Fitting a minibinder to a MarR family regulator

How does a small protein grip a surface where charged side chains lie among hydrophobic ones? It must cover the nonpolar atoms closely while leaving each charge with water or a polar partner. A 72-residue minibinder faces this problem on its target, a MarR family transcriptional regulator from an unclassified Streptomyces.

Target sequence: MNRITPRQWAILEALRDHLAECGVGLTVRELGERVGLASSSSASHRLHRLEAARLLTRSGREWTTVTLTGAAVKLLAHRPLVGSRRVV

Starting binder sequence: MPELTPEQRRIKRRLYRMADRILREAAKPITEPAEREAARVTIAALGFGLKARGLSDEEVERKAREVVELLQ

Predicted starting complex, target first:
Amino acid sequence: MNRITPRQWAILEALRDHLAECGVGLTVRELGERVGLASSSSASHRLHRLEAARLLTRSGREWTTVTLTGAAVKLLAHRPLVGSRRVV
Amino acid sequence: MPELTPEQRRIKRRLYRMADRILREAAKPITEPAEREAARVTIAALGFGLKARGLSDEEVERKAREVVELLQ
Repeated sequence: MNRITPRQWAILEALRDHLAECGVGLTVRELGERVGLASSSSASHRLHRLEAARLLTRSGREWTTVTLTGAAVKLLAHRPLVGSRRVV
Repeated sequence: MPELTPEQRRIKRRLYRMADRILREAAKPITEPAEREAARVTIAALGFGLKARGLSDEEVERKAREVVELLQ
């Protein structure tokens, strides 16, 4: 019954898009800027929660070493890209 | 967002060709254009992460296919 919040979606989508475009994950600061969070500590806490939920994994200490798990891929593969959704 | 090097662009093209191949060969095809594009980008993102961990192109494709089968 765990629902993905709008903030969690924004983070997952930002990581997917950056990985697909640049081949690496975002730093905590870059993520906060991308998704509109006021502080890096807020972004860091949210990343750790997604990791605890097994949606993200890392090969090193830095979040730039992030990889999407199979669970995250399942969620994201059915979610249209932000620019292609009829949101606005 | 930094500019990709020529080598990174080649890797990106290979991973997107891989994603297209996997989606074309999937038992349950995704026909909605927006959903198919999302799946394509997501598979490429997975591929980049696996390449960064040192997997060969063959291992990356095998793992990506396994993950896509879970979408079925």

At the start, the binder's second helix lies against two helical stretches of the target, one bearing R16 and A20, the other V73, L76 and A77. The binder's third helix and N-terminal loop add further contacts. Each variant is made from, and compared with, the best design so far, called the parent. All structures and binding effects here are computed, and none is measured.

Q: In which direction does A45Y shift affinity for the target?

A: Downward, with a large predicted drop. Binder A45, in the second helix, rests against target R16 and A20. With tyrosine there, the binder cannot be placed reliably on the target, which suggests that a phenol ring does not fit where a methyl group does.

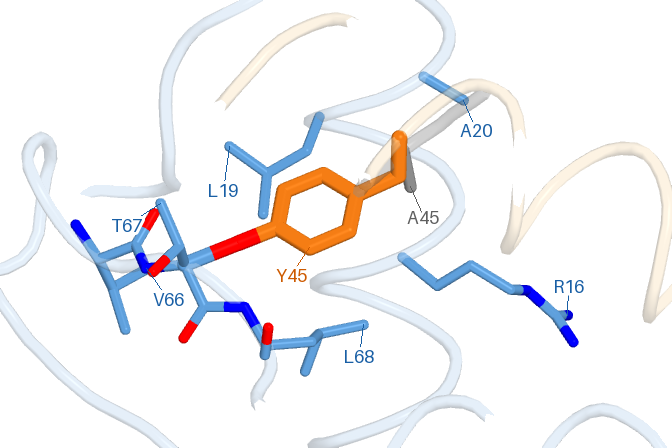
A45Y near target R16, L19 and A20, with the old side chain gray, the new one orange and target residues blue. Dashes in these pictures mark polar contacts in a single prediction; the description keeps to bonds found in a majority of the models.

Q: A colleague thinks the A45M variant binds more poorly than the parent. Is that so?

A: Yes, predicted binding is far poorer. Methionine is unbranched and flexible, yet it too leaves no dependable bound arrangement. The space beside target R16 and A20 appears too shallow even for a chain that can bend.

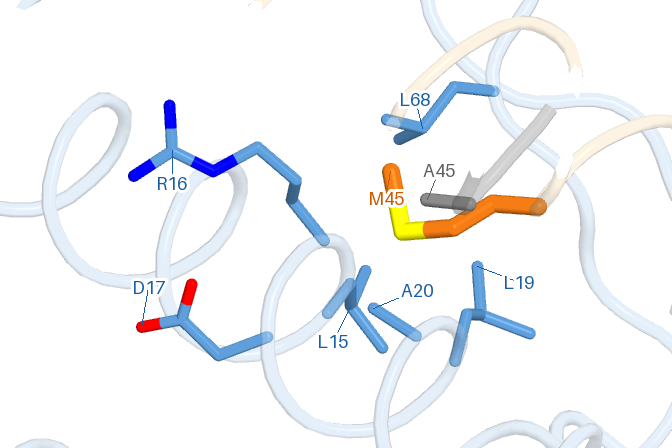
A45M with target R16, L19, A20 and L68.

Q: If the binder carried A45V, would binding get stronger?

A: No, it is expected to weaken greatly, and again no clear binding mode emerges. Valine adds only two carbons, but it branches next to the backbone and may prop the helix away from target R16 and A20.

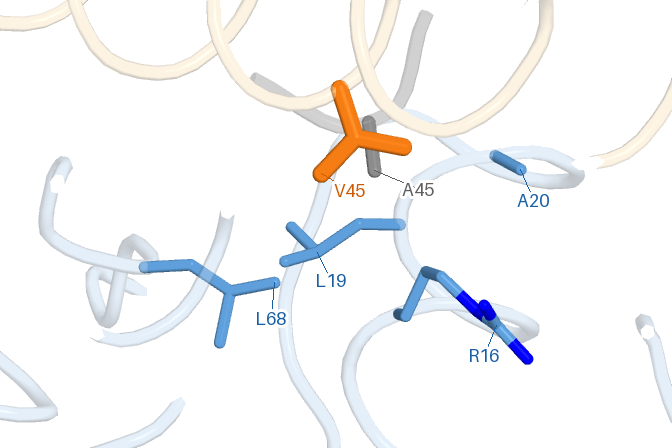
A45V beside target R16, L19, A20 and L68.

Q: What is the binding consequence of L4E?

A: Predicted binding is essentially unaltered, so the parent stays. Binder L4, in the N-terminal loop, touches target C22. Glutamate gives up that contact and sits near the like charge of target E21, while binder E37 gains a contact with target L81. These effects may cancel, or the loop may matter little.

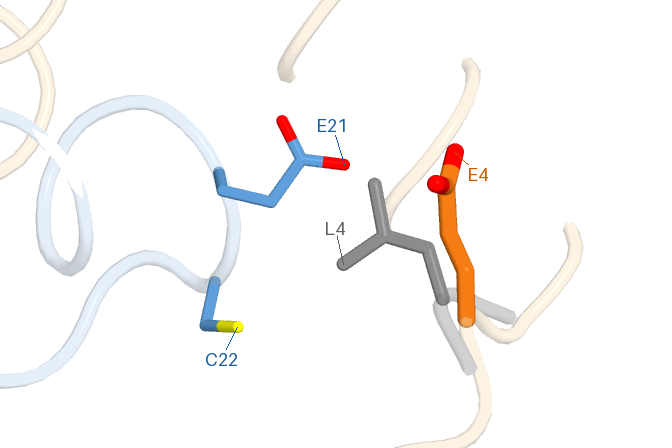
L4E with target E21 and C22.

Q: Would the G49N variant bind less well than the parent?

A: Yes, far less well in the prediction. Binder G49, in the second helix, only grazes target T67, yet asparagine leaves the complex uncertain. Glycine may be useful here because having no side chain lets the helix approach closely.

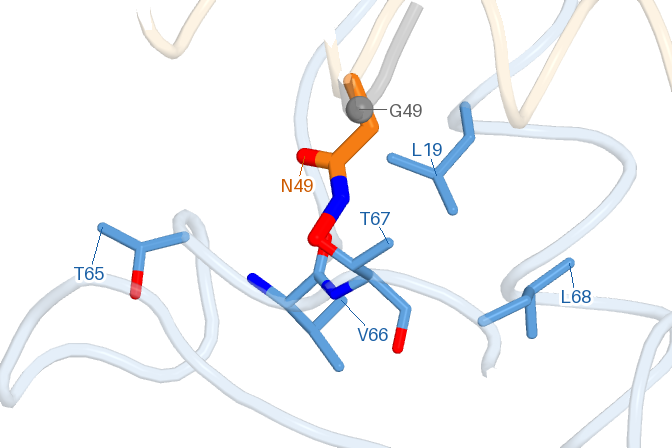
G49N near target L19, T65, T67 and L68.

Q: With E35L, would the binder hold the target more firmly?

A: No, the modelled hold is much looser. Binder E35, in the second helix, forms a hydrogen bond with target H78. A leucine side chain cannot do so, and the variant has no reliable placement. The lost bond could be responsible, as could putting a hydrophobic group in a polar spot.

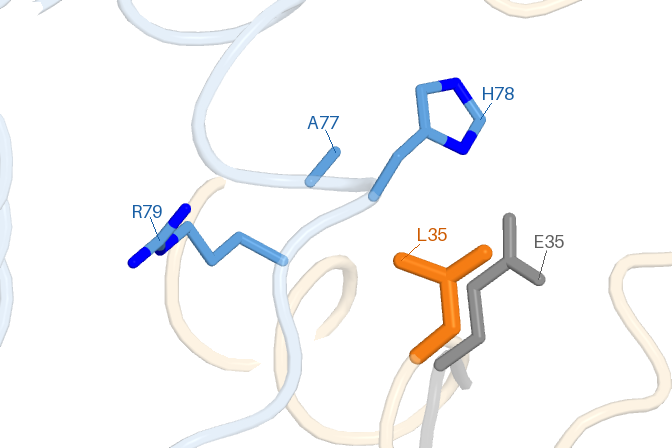
E35L laid onto the parent's pose, with target A77, H78 and R79.

Q: Which way does F48I move affinity?

A: Predicted affinity falls steeply. Binder F48, in the second helix, covers target A20 and G23, whereas isoleucine reaches only A20. Both side chains are hydrophobic, so the shorter reach and early branching of isoleucine are the likelier causes.

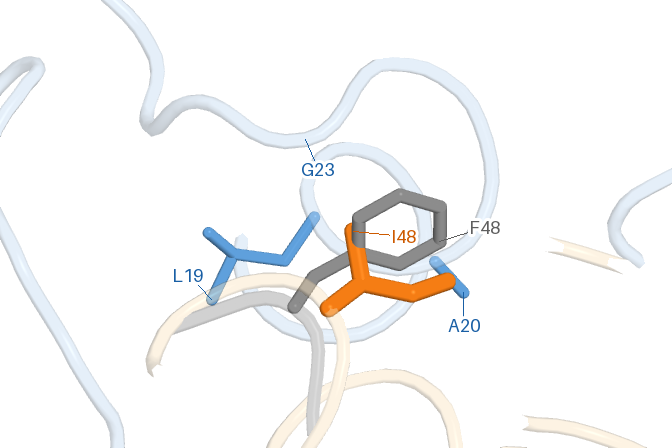
F48I beside target L19, A20 and G23.

Q: Is a colleague justified in expecting A38Y to bind more poorly than the parent?

A: Yes, computed binding is much poorer. Binder A38, in the second helix, lightly brushes target R16, L76, A77 and the loop from R79 to L81. Tyrosine presses against target E13, R16, L76 and L81 and forms a hydrogen bond with E13. These added contacts do not explain the loss, though crowding is a possibility.

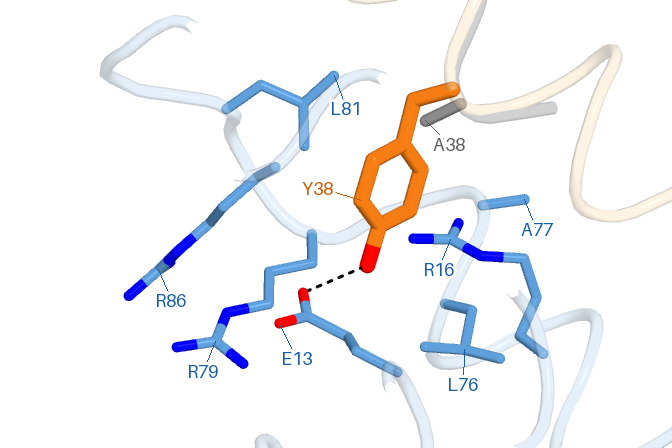
A38Y among target E13, R16, L76 and L81.

Q: If the binder carried F48M, would its binding strengthen?

A: Yes, the predicted gain is large, and this variant becomes the parent. Methionine keeps the contacts of phenylalanine with target A20 and G23 and adds target C22. Elsewhere, binder E37 meets target L81, and binder R53 gains a hydrogen bond to the backbone of target T57. A long, flexible chain plausibly follows the end of the target helix better than a rigid ring or a branched isoleucine.

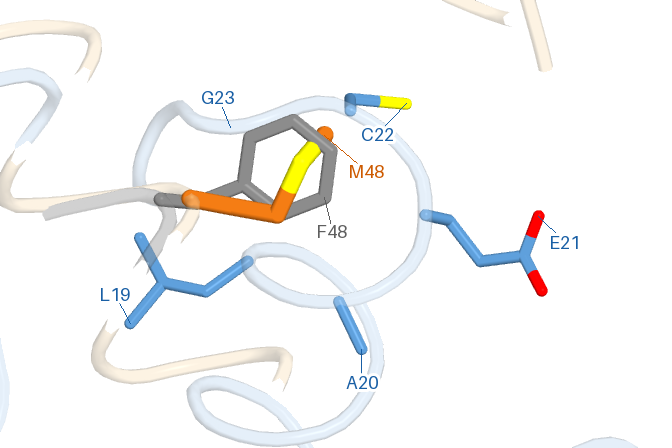
F48M with target A20, C22 and G23.

Q: How would you summarise the effect of Y16H on binding?

A: Predicted binding is enhanced, and Y16H joins F48M in the parent. Binder Y16, in the first helix, scarcely reaches target A20. Histidine settles against that residue and forms a hydrogen bond with its backbone. The smaller ring probably brings a nitrogen within reach of a carbonyl left available near the end of the target helix.

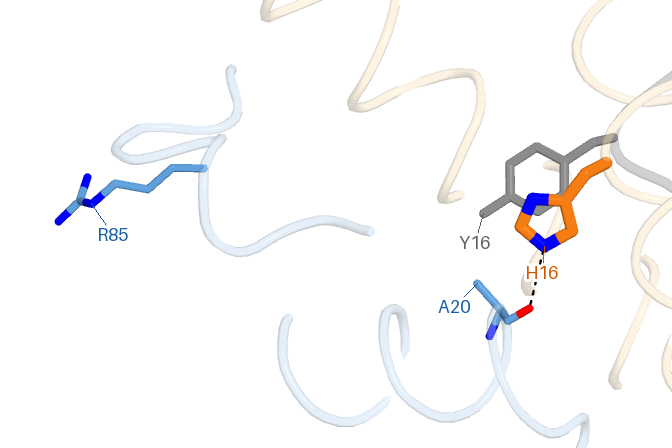
Y16H with target A20 and R85.

Q: Would A45V, made in this new parent, bind less well than the parent does?

A: Yes, it is predicted to bind far less well. Binder A45 now nestles against target R16, L19 and A20, and valine trades R16 for target L68. Binder H16 loses both its packing and its hydrogen bond with target A20, and binder K12 stops packing against target E21. A new hydrogen bond from binder K12 to the target A20 backbone and a contact between binder L4 and target C22 apparently do not compensate. A little extra bulk seems to shift the interface well beyond its own position.

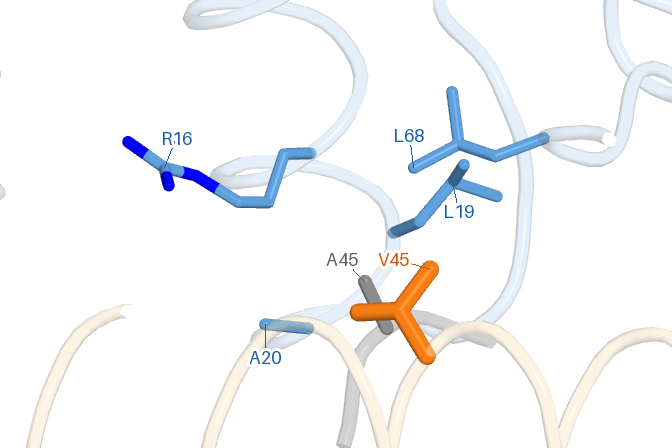
A45V in the parent carrying F48M and Y16H, near target R16, L19, A20 and L68.

Q: Given T42S, would the binder grip more firmly?

A: No, the expected grip is about the same, and the parent is kept. Binder T42, in the second helix, forms a hydrogen bond with target R16 and lies against R16, V73 and L76. Serine still touches target R16 and V73 but loses the bond and the L76 contact, so neither seems essential.

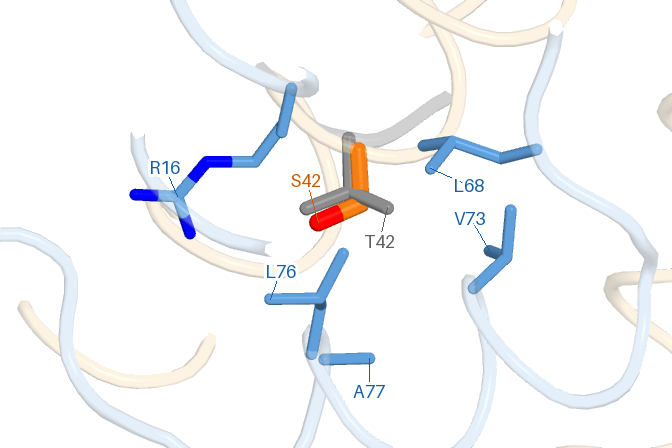
T42S beside target R16, V73 and L76.

Q: In which direction does A52R shift affinity?

A: In neither, as predicted affinity hardly moves, and the substitution is not retained. Binder A52, in the second helix, only skims target G23, while arginine lies along target G23 and V24. The cost of ordering a long side chain may offset the added contact.

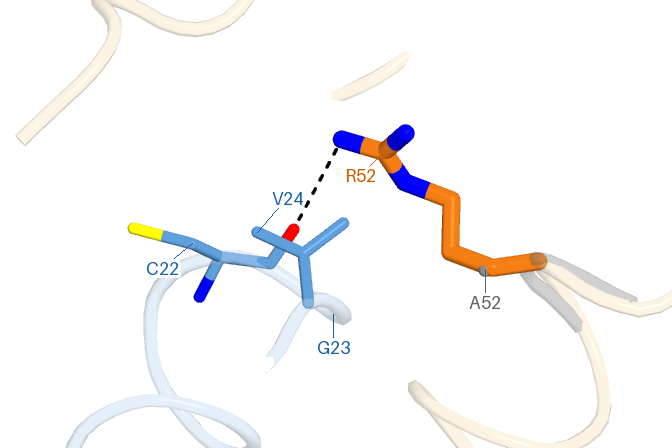
A52R with target C22, G23 and V24.

Q: A colleague suspects that T42Y binds more poorly than the parent. Do you agree?

A: Yes, the predicted loss is large. Threonine fits among target R16, V73 and L76, but tyrosine leaves no trustworthy bound structure. Since serine is tolerated, excess size is a likelier cause than the loss of threonine's hydrogen bond.

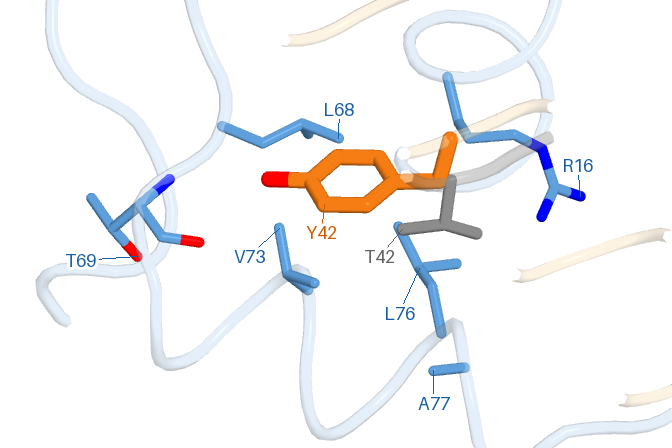
T42Y laid onto the parent's pose, with target R16, V73 and L76.

Q: If the binder carried K12A, would it bind more strongly?

A: No, modelled binding weakens. Binder K12, in the first helix, lies against target E21 and forms a salt bridge with it. Alanine, short and uncharged, makes no lasting contact with the target, which suggests that the pairing contributes.

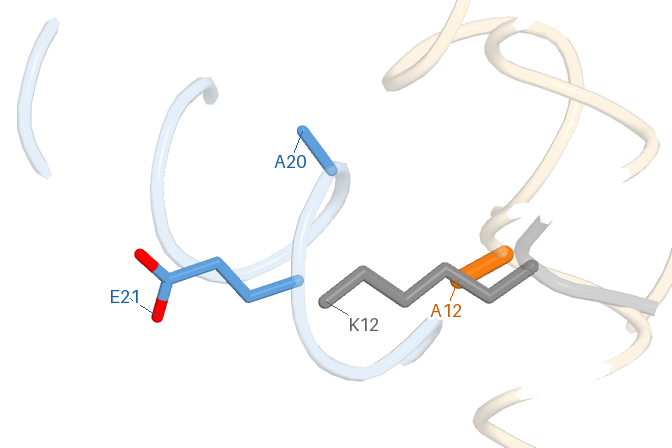
K12A near target A20 and E21.

Q: What does E35R do to binding?

A: Predicted binding is about unchanged, and the parent stands. In this parent, binder E35 has only glancing contact with target A77, H78 and P80, without its earlier hydrogen bond. Arginine leans on target P80. The sign of the charge seems unimportant here, so the harm from leucine, tested in the starting design, may reflect its hydrophobicity or that design's reliance on the bond.

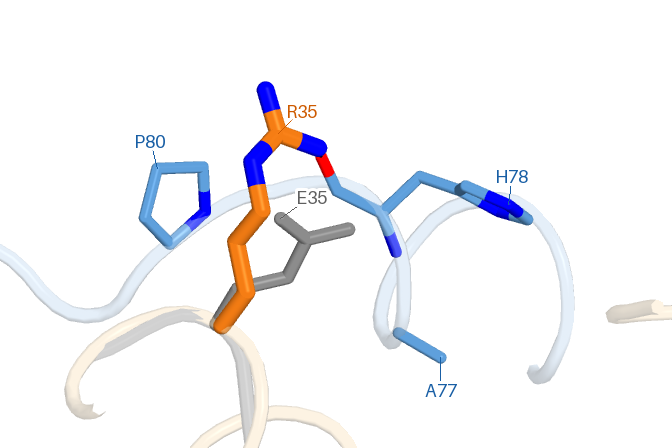
E35R with target A77, H78 and P80.

The best design overall carries F48M and Y16H. It is predicted to bind far better than the starting design, and its interface is modelled with confidence.

Final binder sequence: MPELTPEQRRIKRRLHRMADRILREAAKPITEPAEREAARVTIAALGMGLKARGLSDEEVERKAREVVELLQ

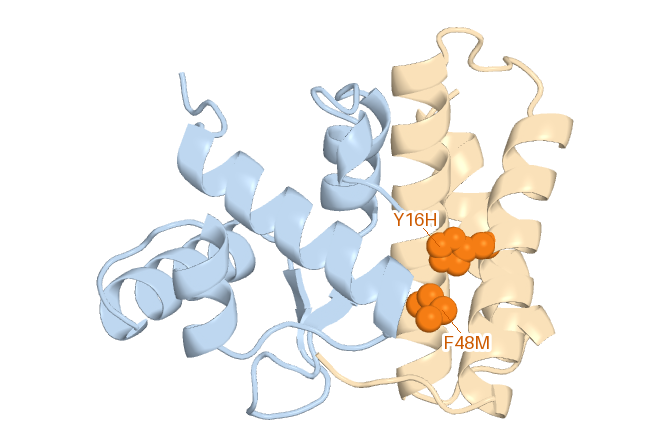
The whole final complex, with the target pale blue, the binder pale orange and the substituted side chains H16 and M48 as orange spheres.

The predictions favor a binder whose second helix lies close against this target. That calls for small side chains: alanine at binder position 45, facing target R16, L19 and A20, along with glycine at binder position 49, alanine at 38, and threonine or serine at 42. Binder L46, V67 and L71 supply hydrophobic contacts around target V73 and K74, and binder R53 reaches target T57, though no variant tests these residues.

Around the target stretch from A20 to G23, the predictions favor a flexible methionine at binder position 48, a histidine at 16 that can bond to the target backbone, and a lysine at 12 to pair with target E21. Binder positions 4, 35 and 52 accept the charged replacements tried, without predicted gain. The things to avoid are leucine at 35, isoleucine at 48, trimming the lysine at 12 and, above all, added bulk at 38, 42, 45 or 49, even when it brings new contacts.